# Substitutions in a minibinder against a DUF6973 domain-containing protein

The target was a DUF6973 domain-containing protein from Blastocatellia.

Target sequence: MSAYEQWNKLNPSEKLAIAQYPALGTAVPVAKDKAFAETVKRFGHQGRNDNSDAFRHCYWSALLTRDVGFLAAYAFTTAHEDVPSNPPAEKEMDLHNNMQGMVIGIRHKGSSDDQILSDACFSALAAGKLKVISP

Starting binder sequence: NELIKILEAILEESDDKEEKELIKAIIEIMKKNDDKDDDDIIEKAIKKFEKSTNFSPFDIDILYNFVKQLKKVLKDE

Predicted starting complex, target first:
């Protein structure tokens, strides 16, 4: 998908976050691609509101936070969930799991090893720290 | 206190002098109040710092809401 096509798919709040924190423009596609690939690798699928979805939200947020800092990561991940089609319970789940990921990214900011972040997010899921509506 | 530990991790890794000063102020006020993280205490620290810094109003708003969401998440644990 081209950068032009990726930009046109962003909601207004996401565009505002990128305008404020331009490093998001390159970091977001990378984090989304890595989180998608790792989720398929770990779970064999991409689900909605299930364990795989909780992991994916945690991991993409951890990657963003490590790579561009918690302010930019919070601004974008919150904007990402701010869409009319997102039911309140699912929005709350996603915001919770994104924040768990941001904490992981903060704690591991010194590491360039993506697998450390992935393992931490999977451990958080296993420990019941992530919210899952449809386990 | 887990919130203090996370704020200390941010402080240790930050390269932004004004961010460091704001995070330090939040931590100091929490520690003076027996590690309490009441919204009033955190809000007072942020608003006092906002008046005395060139830190962007946008960044201040994001930081305040980040801390509030983090508190909520940690309370659920």
């Amino acid at each position: 998908m081209s950068a032009y096509e990726q930009w046109n798919k962003l909601n207004p709040s996401e565009k505002l976050a990128i305008a404020q924190y331009p490093a998001l423009g390159t970091a977001v596609p990378v984090a989304k691609d890595k989180a998608f690939a790792e989720t398929v690798k770990r779970f064999g699928h991409q689900g909605r509101n299930d364990n795989s979805d909780a992991f994916r939200h945690c991991y993409w947020s951890a990657l963003l936070t490590r790579d561009v800092g918690f302010l930019a990561a919070y601004a974008f991940t919150t904007a990402h969930e701010d869409v009319p089609s997102n039911p309140p319970a699912e929005k709350e789940m996603d915001l919770h799991n994104n924040m768990q990921g941001m904490v992981i990214g903060i704690r591991h900011k010194g590491s360039s090893d993506d697998q450390i972040l992935s393992d931490a997010c999977f451990s958080a899921l296993a420990a019941g720290k992530l919210k899952v509506i449809s386990p | 206190n887990e919130l203090i530990k996370i704020l200390e991790a941010i402080l240790e890794e930050s390269d932004d002098k004004e961010e460091k000063e704001l995070i330090k102020a939040i931590i100091e006020i929490m520690k003076k109040n027996d590690d309490k993280d009441d919204d009033d205490i955190i809000e007072k620290a942020i608003k006092k710092f906002e008046k005395s810094t060139n830190f962007s109003p946008f960044d201040i708003d994001i930081l305040y809401n980040f801390v509030k969401q983090l508190k909520k998440v940690l309370k659920d644990e």

All structures here were computed rather than measured, so every effect on binding is a prediction.

## Isoleucine 10 to methionine, glutamine 69 to histidine, glutamate 77 to glutamine

The Met10/His69/Gln77 mutant showed essentially unchanged predicted binding. In the binder's first helix, Met10 lay against target Phe70 and Ile106, as isoleucine had. In its fourth helix, His69 kept target Tyr74 and Met99 and added Leu95, while the terminal Gln77 preserved a hydrogen bond to target Gln100. The starting design remained the current lead.

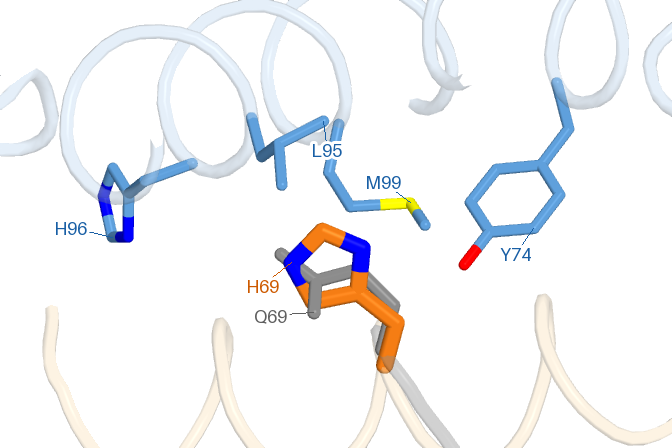
Glutamine 69 (gray) to histidine (orange), with target Tyr74, Leu95, His96 and Met99 in blue. Throughout, dashed lines are the polar contacts of just the one model drawn; the text goes by what most predictions agree on, which may be fewer bonds.

## Glutamate 2 to glutamine, glutamine 69 to methionine, glutamate 77 to histidine

Gln2, Met69 and His77 together seemed to hurt modeled binding. Neutral Gln2 lost the salt bridge to target Arg107, and His77 exchanged the bond to target Gln100 for contacts with His96, Lys129 and the Gly128 backbone. Met69 touched the same residues as His69 had, so the changes at the chain ends were the likelier causes.

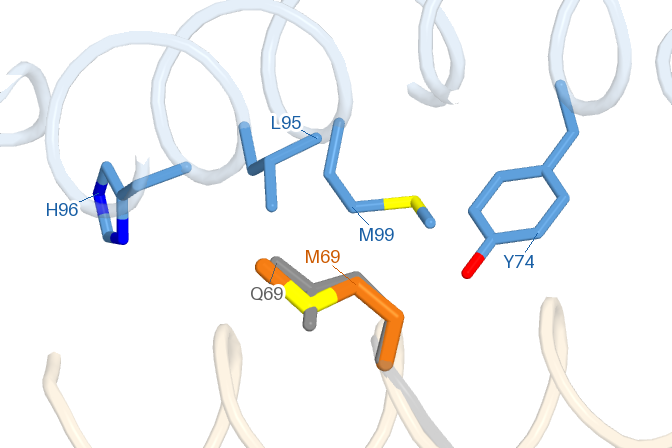
Glutamine 69 to methionine, beside target Tyr74, Leu95, His96 and Met99.

## Phenylalanine 66 to threonine, leucine 70 to methionine

Thr66 with Met70 appeared strongly detrimental to predicted binding. In the current lead, the binder's Phe66 rested against target Phe70, Tyr74 and Met99, and its Leu70 also met that methionine. The mutant could not be placed reliably on the target. Replacing a large ring with small, polar threonine plausibly emptied a hydrophobic site, although neither substitution was tested alone.

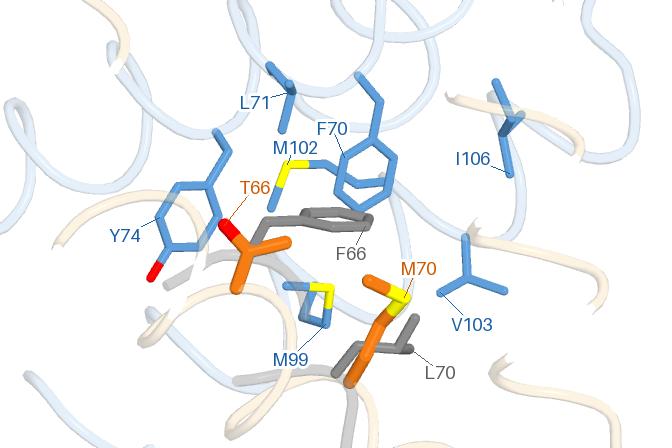
Phenylalanine 66 to threonine and leucine 70 to methionine, with target Phe70, Tyr74 and Met99.

## Isoleucine 6 to leucine, isoleucine 10 to methionine, aspartate 59 to proline

The Leu6/Met10/Pro59 mutant showed poorer predicted binding. Leu6 retained target Val103 and also reached Arg107, and Met10 again kept its partners. Pro59, in the fourth helix, could not reproduce aspartate's hydrogen bond to target Tyr21, and a backbone hydrogen bond between binder Asn65 and target Tyr74 also disappeared. These losses cast suspicion on the proline.

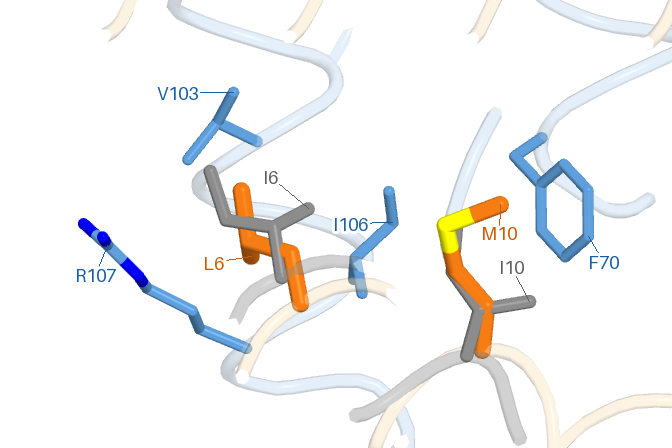
Isoleucine 6 to leucine and isoleucine 10 to methionine, near target Phe70, Val103, Ile106 and Arg107.

## Alanine 9 to leucine, glutamate 13 to glutamine

Leu9 and Gln13 seemed to help modeled binding. Alanine had only grazed target Ile106, whereas the longer leucine lay against both Ile106 and Arg107. Gln13 kept glutamate's contact with target Lys109, and also touched Ile106 and hydrogen-bonded to its backbone. Together they apparently seated the first helix more fully, and this mutant became the current lead.

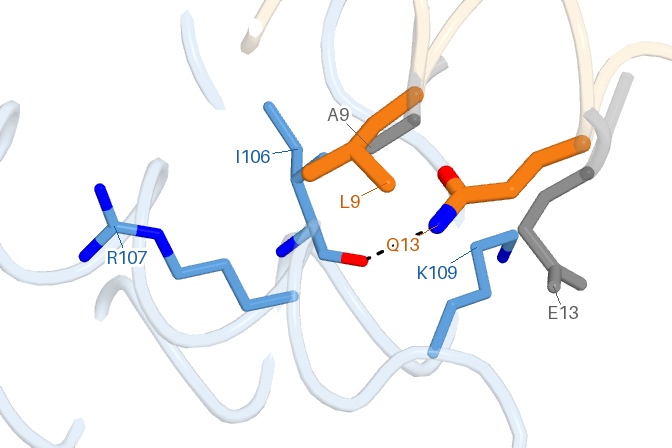
Alanine 9 to leucine and glutamate 13 to glutamine, with target Ile106, Arg107 and Lys109.

## Isoleucine 62 to methionine, leucine 63 to valine, glutamate 77 to serine

Met62, Val63 and Ser77 together appeared inconsequential for predicted binding and were not retained. In the fourth helix, Met62 covered target Leu71, Tyr74 and Ala75 as isoleucine had, and Val63 kept target Phe70 while adding Leu71. Ser77 still hydrogen-bonded to target Gln100. Each position kept its hydrophobic or polar role, which probably explained the tolerance.

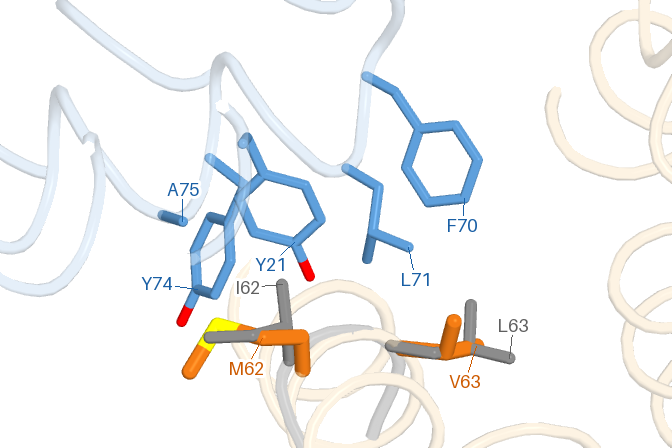
Isoleucine 62 to methionine and leucine 63 to valine, near target Phe70, Leu71, Tyr74 and Ala75.

## Leucine 70 to phenylalanine, valine 73 to glutamate

The Phe70/Glu73 mutant showed much poorer predicted binding. The binder's new ring touched target Val103 instead of Met99. Val73 had fitted among target His96, Met99 and Gln100, but glutamate kept only His96, to which it hydrogen-bonded. Salt bridges from binder Lys72 and Asp76 to target Glu92 and Lys131, respectively, also broke, suggesting that the end of the fourth helix no longer fitted.

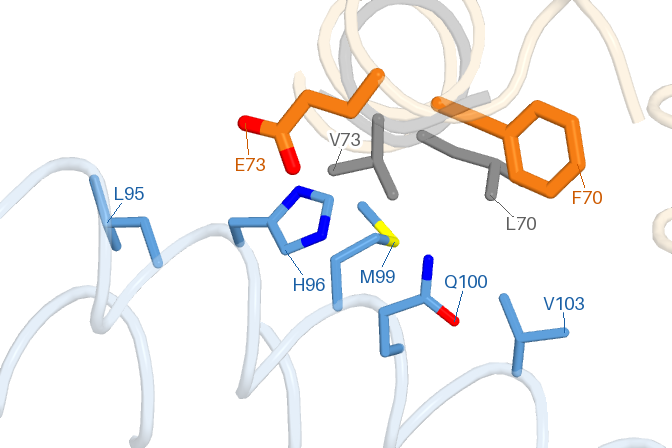
Leucine 70 to phenylalanine and valine 73 to glutamate, with target His96, Met99, Gln100 and Val103.

## Leucine 63 to histidine, glutamine 69 to arginine, aspartate 76 to glutamate

His63, Arg69 and Glu76 seemed to hurt modeled binding. Arg69 gained a salt bridge to target Glu92, and Glu76 kept target Lys131 while hydrogen-bonding to His96. However, His63 left target Phe70 for Leu71, and binder Asp59 lost its bond to target Tyr21. The added polar contacts apparently could not offset these losses.

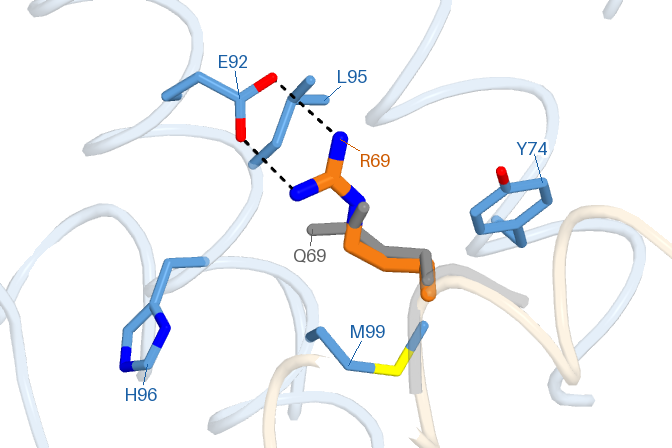
Glutamine 69 to arginine, beside target Tyr74, Glu92, Leu95 and Met99.

## Glutamate 2 to alanine, phenylalanine 66 to tyrosine

Ala2 with Tyr66 appeared highly detrimental to predicted binding. Alanine removed the salt bridge to target Arg107. Tyr66 kept target Phe70 and Tyr74 and gained Leu71, but lost Met99 and Met102. Its hydroxyl may have been unwelcome among the nonpolar methionines, though that cost could not be separated from the missing charge.

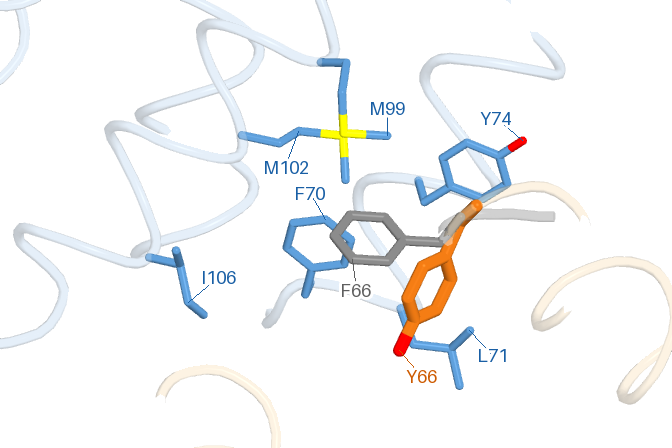
Phenylalanine 66 to tyrosine, among target Phe70, Leu71, Tyr74, Met99 and Met102.

## Isoleucine 6 to glutamate, valine 73 to aspartate

The Glu6/Asp73 mutant showed far poorer computed binding. Glu6 gave up target Val103 and took over the Arg107 salt bridge from binder Glu2, while binder Leu9 and Ile10 each lost a hydrophobic partner. Asp73 hydrogen-bonded to target His96 and kept Met99, but lost Gln100. Carboxylates are costly to strip of water, which probably made them poor replacements for these aliphatic side chains.

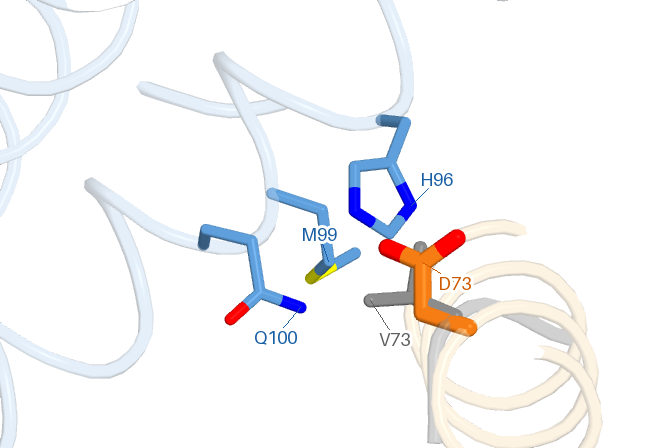
Valine 73 to aspartate, with target His96, Met99 and Gln100.

## Phenylalanine 66 to isoleucine, glutamine 69 to glutamate, leucine 70 to tryptophan

Ile66, Glu69 and Trp70 seemed to hurt modeled binding. Ile66 only brushed target Phe70, and Glu69 lost target Tyr74. Trp70 spread across target Phe70, Met99, Met102, Val103 and Ile106, perhaps partly replacing the missing ring. The binder shifted, however, and its Phe58 parted from target Gln20 and Tyr21.

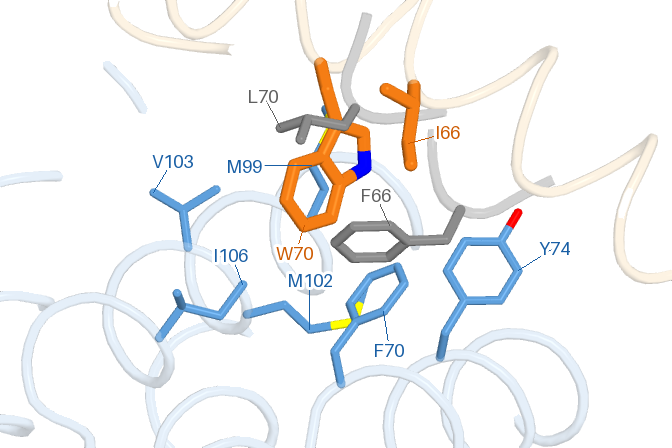
Phenylalanine 66 to isoleucine and leucine 70 to tryptophan, near target Phe70, Met99, Met102 and Ile106.

## Glutamate 50 to lysine, phenylalanine 55 to tyrosine, asparagine 65 to glutamine

Lys50, Tyr55 and Gln65 appeared beneficial to predicted binding, and this mutant became the current lead. Position 50, in the third helix, had no lasting target contact before or after. Tyr55, in a loop, touched target Leu71 less than phenylalanine had, and Gln65 preserved the packing and backbone hydrogen bond with target Tyr74. These contacts did not explain the gain. It may have been indirect, since binder Asp59 now rested against target Tyr21 and Leu71, and binder Leu63 also reached that leucine.

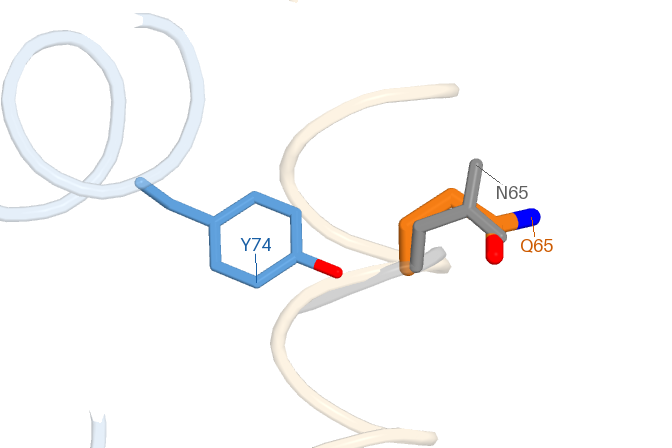
Asparagine 65 to glutamine, beside target Tyr74.

## Isoleucine 10 to glutamine, glutamate 19 to aspartate

The Gln10/Asp19 mutant showed much poorer predicted binding. Ile10 had bridged target Phe70 and Ile106, whereas glutamine merely skimmed Ile106 and Arg107, and binder Ile6 and Leu9 lost their packing too. Asp19, in the second helix, gave up only faint contacts with target Phe70 and Leu71. Since methionine had been tolerated at position 10, polarity there was the likelier cause.

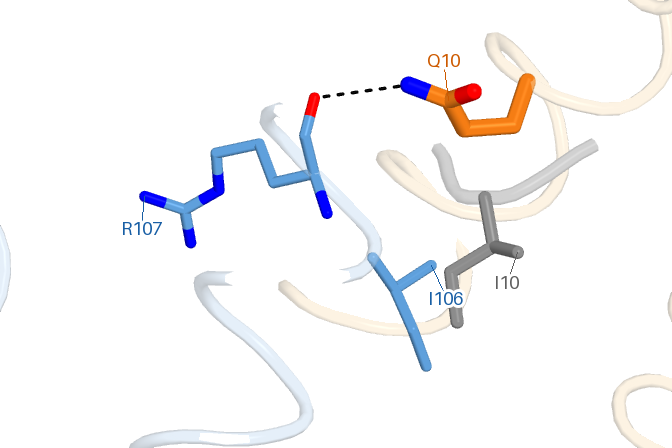
Isoleucine 10 to glutamine, with the old binder superimposed on the new pose, near target Ile106 and Arg107.

## Leucine 22 to phenylalanine, isoleucine 62 to leucine

Phe22 and Leu62 seemed to hurt modeled binding. Position 22, in the second helix, made no consistent target contact in either form. Leu62 retained target Leu71, Tyr74 and Ala75 and added Tyr21. Binder Asp59 and Phe66 lost some packing, but the substituted residues' own contacts offered no clear explanation.

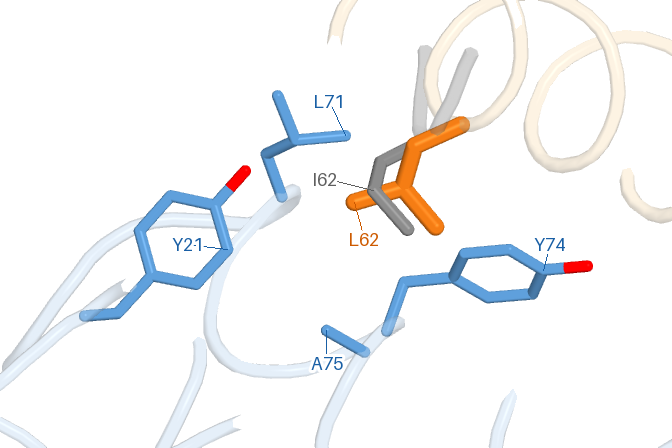
Isoleucine 62 to leucine, with target Tyr21, Leu71, Tyr74 and Ala75.

## Aspartate 38 to glutamate, isoleucine 62 to leucine

Glu38 with Leu62 appeared inconsequential for predicted binding, and the current lead stood. Loop position 38 did not engage the target before or after. Leu62 repeated its contacts from the preceding mutant, while binder Asp59 moved its hydrogen bond from target Tyr21 to Gln20. Leucine thus seemed tolerable, which implicated Phe22 in the earlier decline, perhaps through crowding within the binder.

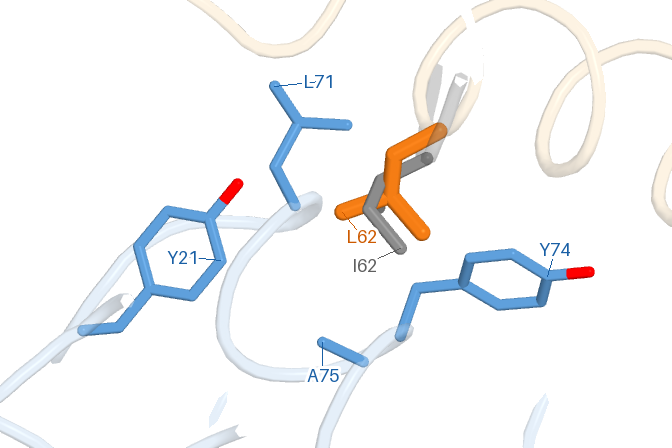
Isoleucine 62 to leucine in this mutant, beside target Tyr21, Leu71, Tyr74 and Ala75.

## Isoleucine 6 to leucine, isoleucine 10 to alanine, glutamate 77 to asparagine

The Leu6/Ala10/Asn77 mutant showed far poorer predicted binding. Leu6 again touched target Val103 and Arg107. Ala10 kept target Phe70 but fell short of Ile106, and Asn77 kept target Lys129 but lost the Gln100 hydrogen bond. Binder Phe66 also lost target Ile106, so thinner packing around that residue probably contributed, though no substitution was isolated.

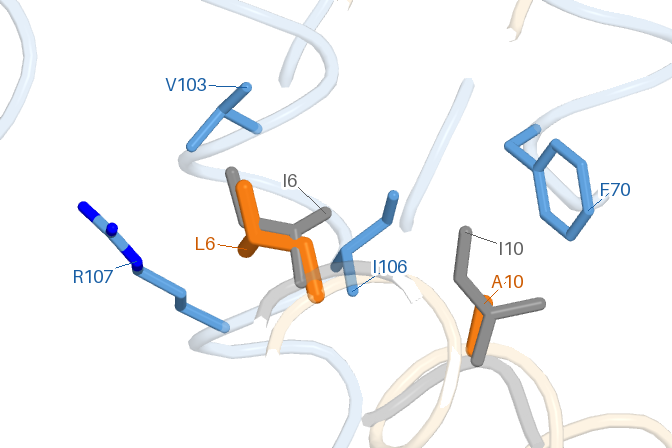
Isoleucine 6 to leucine and isoleucine 10 to alanine, with target Phe70, Val103, Ile106 and Arg107.

## The final design

The best design combined alanine 9 to leucine, glutamate 13 to glutamine, glutamate 50 to lysine, phenylalanine 55 to tyrosine and asparagine 65 to glutamine. It was predicted to bind far better than the starting design, through a confidently modeled interface.

Final binder sequence: NELIKILELILEQSDDKEEKELIKAIIEIMKKNDDKDDDDIIEKAIKKFKKSTNYSPFDIDILYQFVKQLKKVLKDE

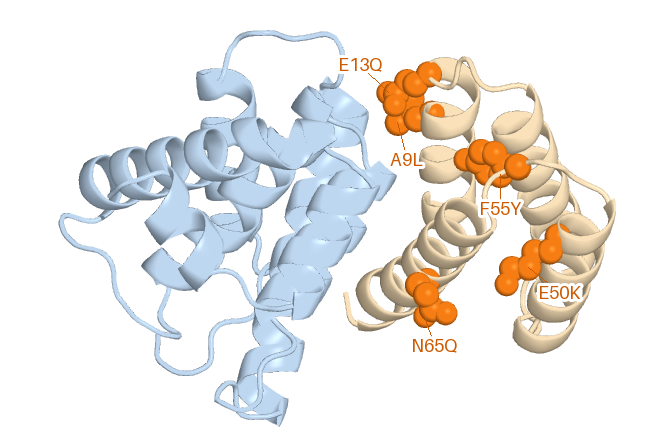
The final complex, with the target pale blue, the binder pale orange and the substituted side chains as orange spheres.

## What the predictions favored

The predictions favored two binder helices covering the hydrophobic surface around target Phe70, Tyr74, Met99, Val103 and Ile106. The fourth helix did best with phenylalanine at 66, leucine at 70 and valine at 73, while positions 62 and 63 accepted other nonaromatic hydrophobic residues. The first helix did best with sizable nonpolar side chains at 6, 9 and 10, together with a glutamine at 13 that reached the target backbone.

Around this core, the favored designs kept salt bridges from binder Glu2, Lys72 and Asp76 to target Arg107, Glu92 and Lys131, respectively, and held binder Phe58 and Asp59 against target Tyr21. Binder position 77 tolerated polar residues that preserved the hydrogen bond to target Gln100.

Because substitutions came in groups, these preferences remained inferences. The models argued against carboxylates at 6 and 73, small or polar residues at 10, proline at 59, replacement of Phe66, and new polar contacts gained at the expense of hydrophobic packing.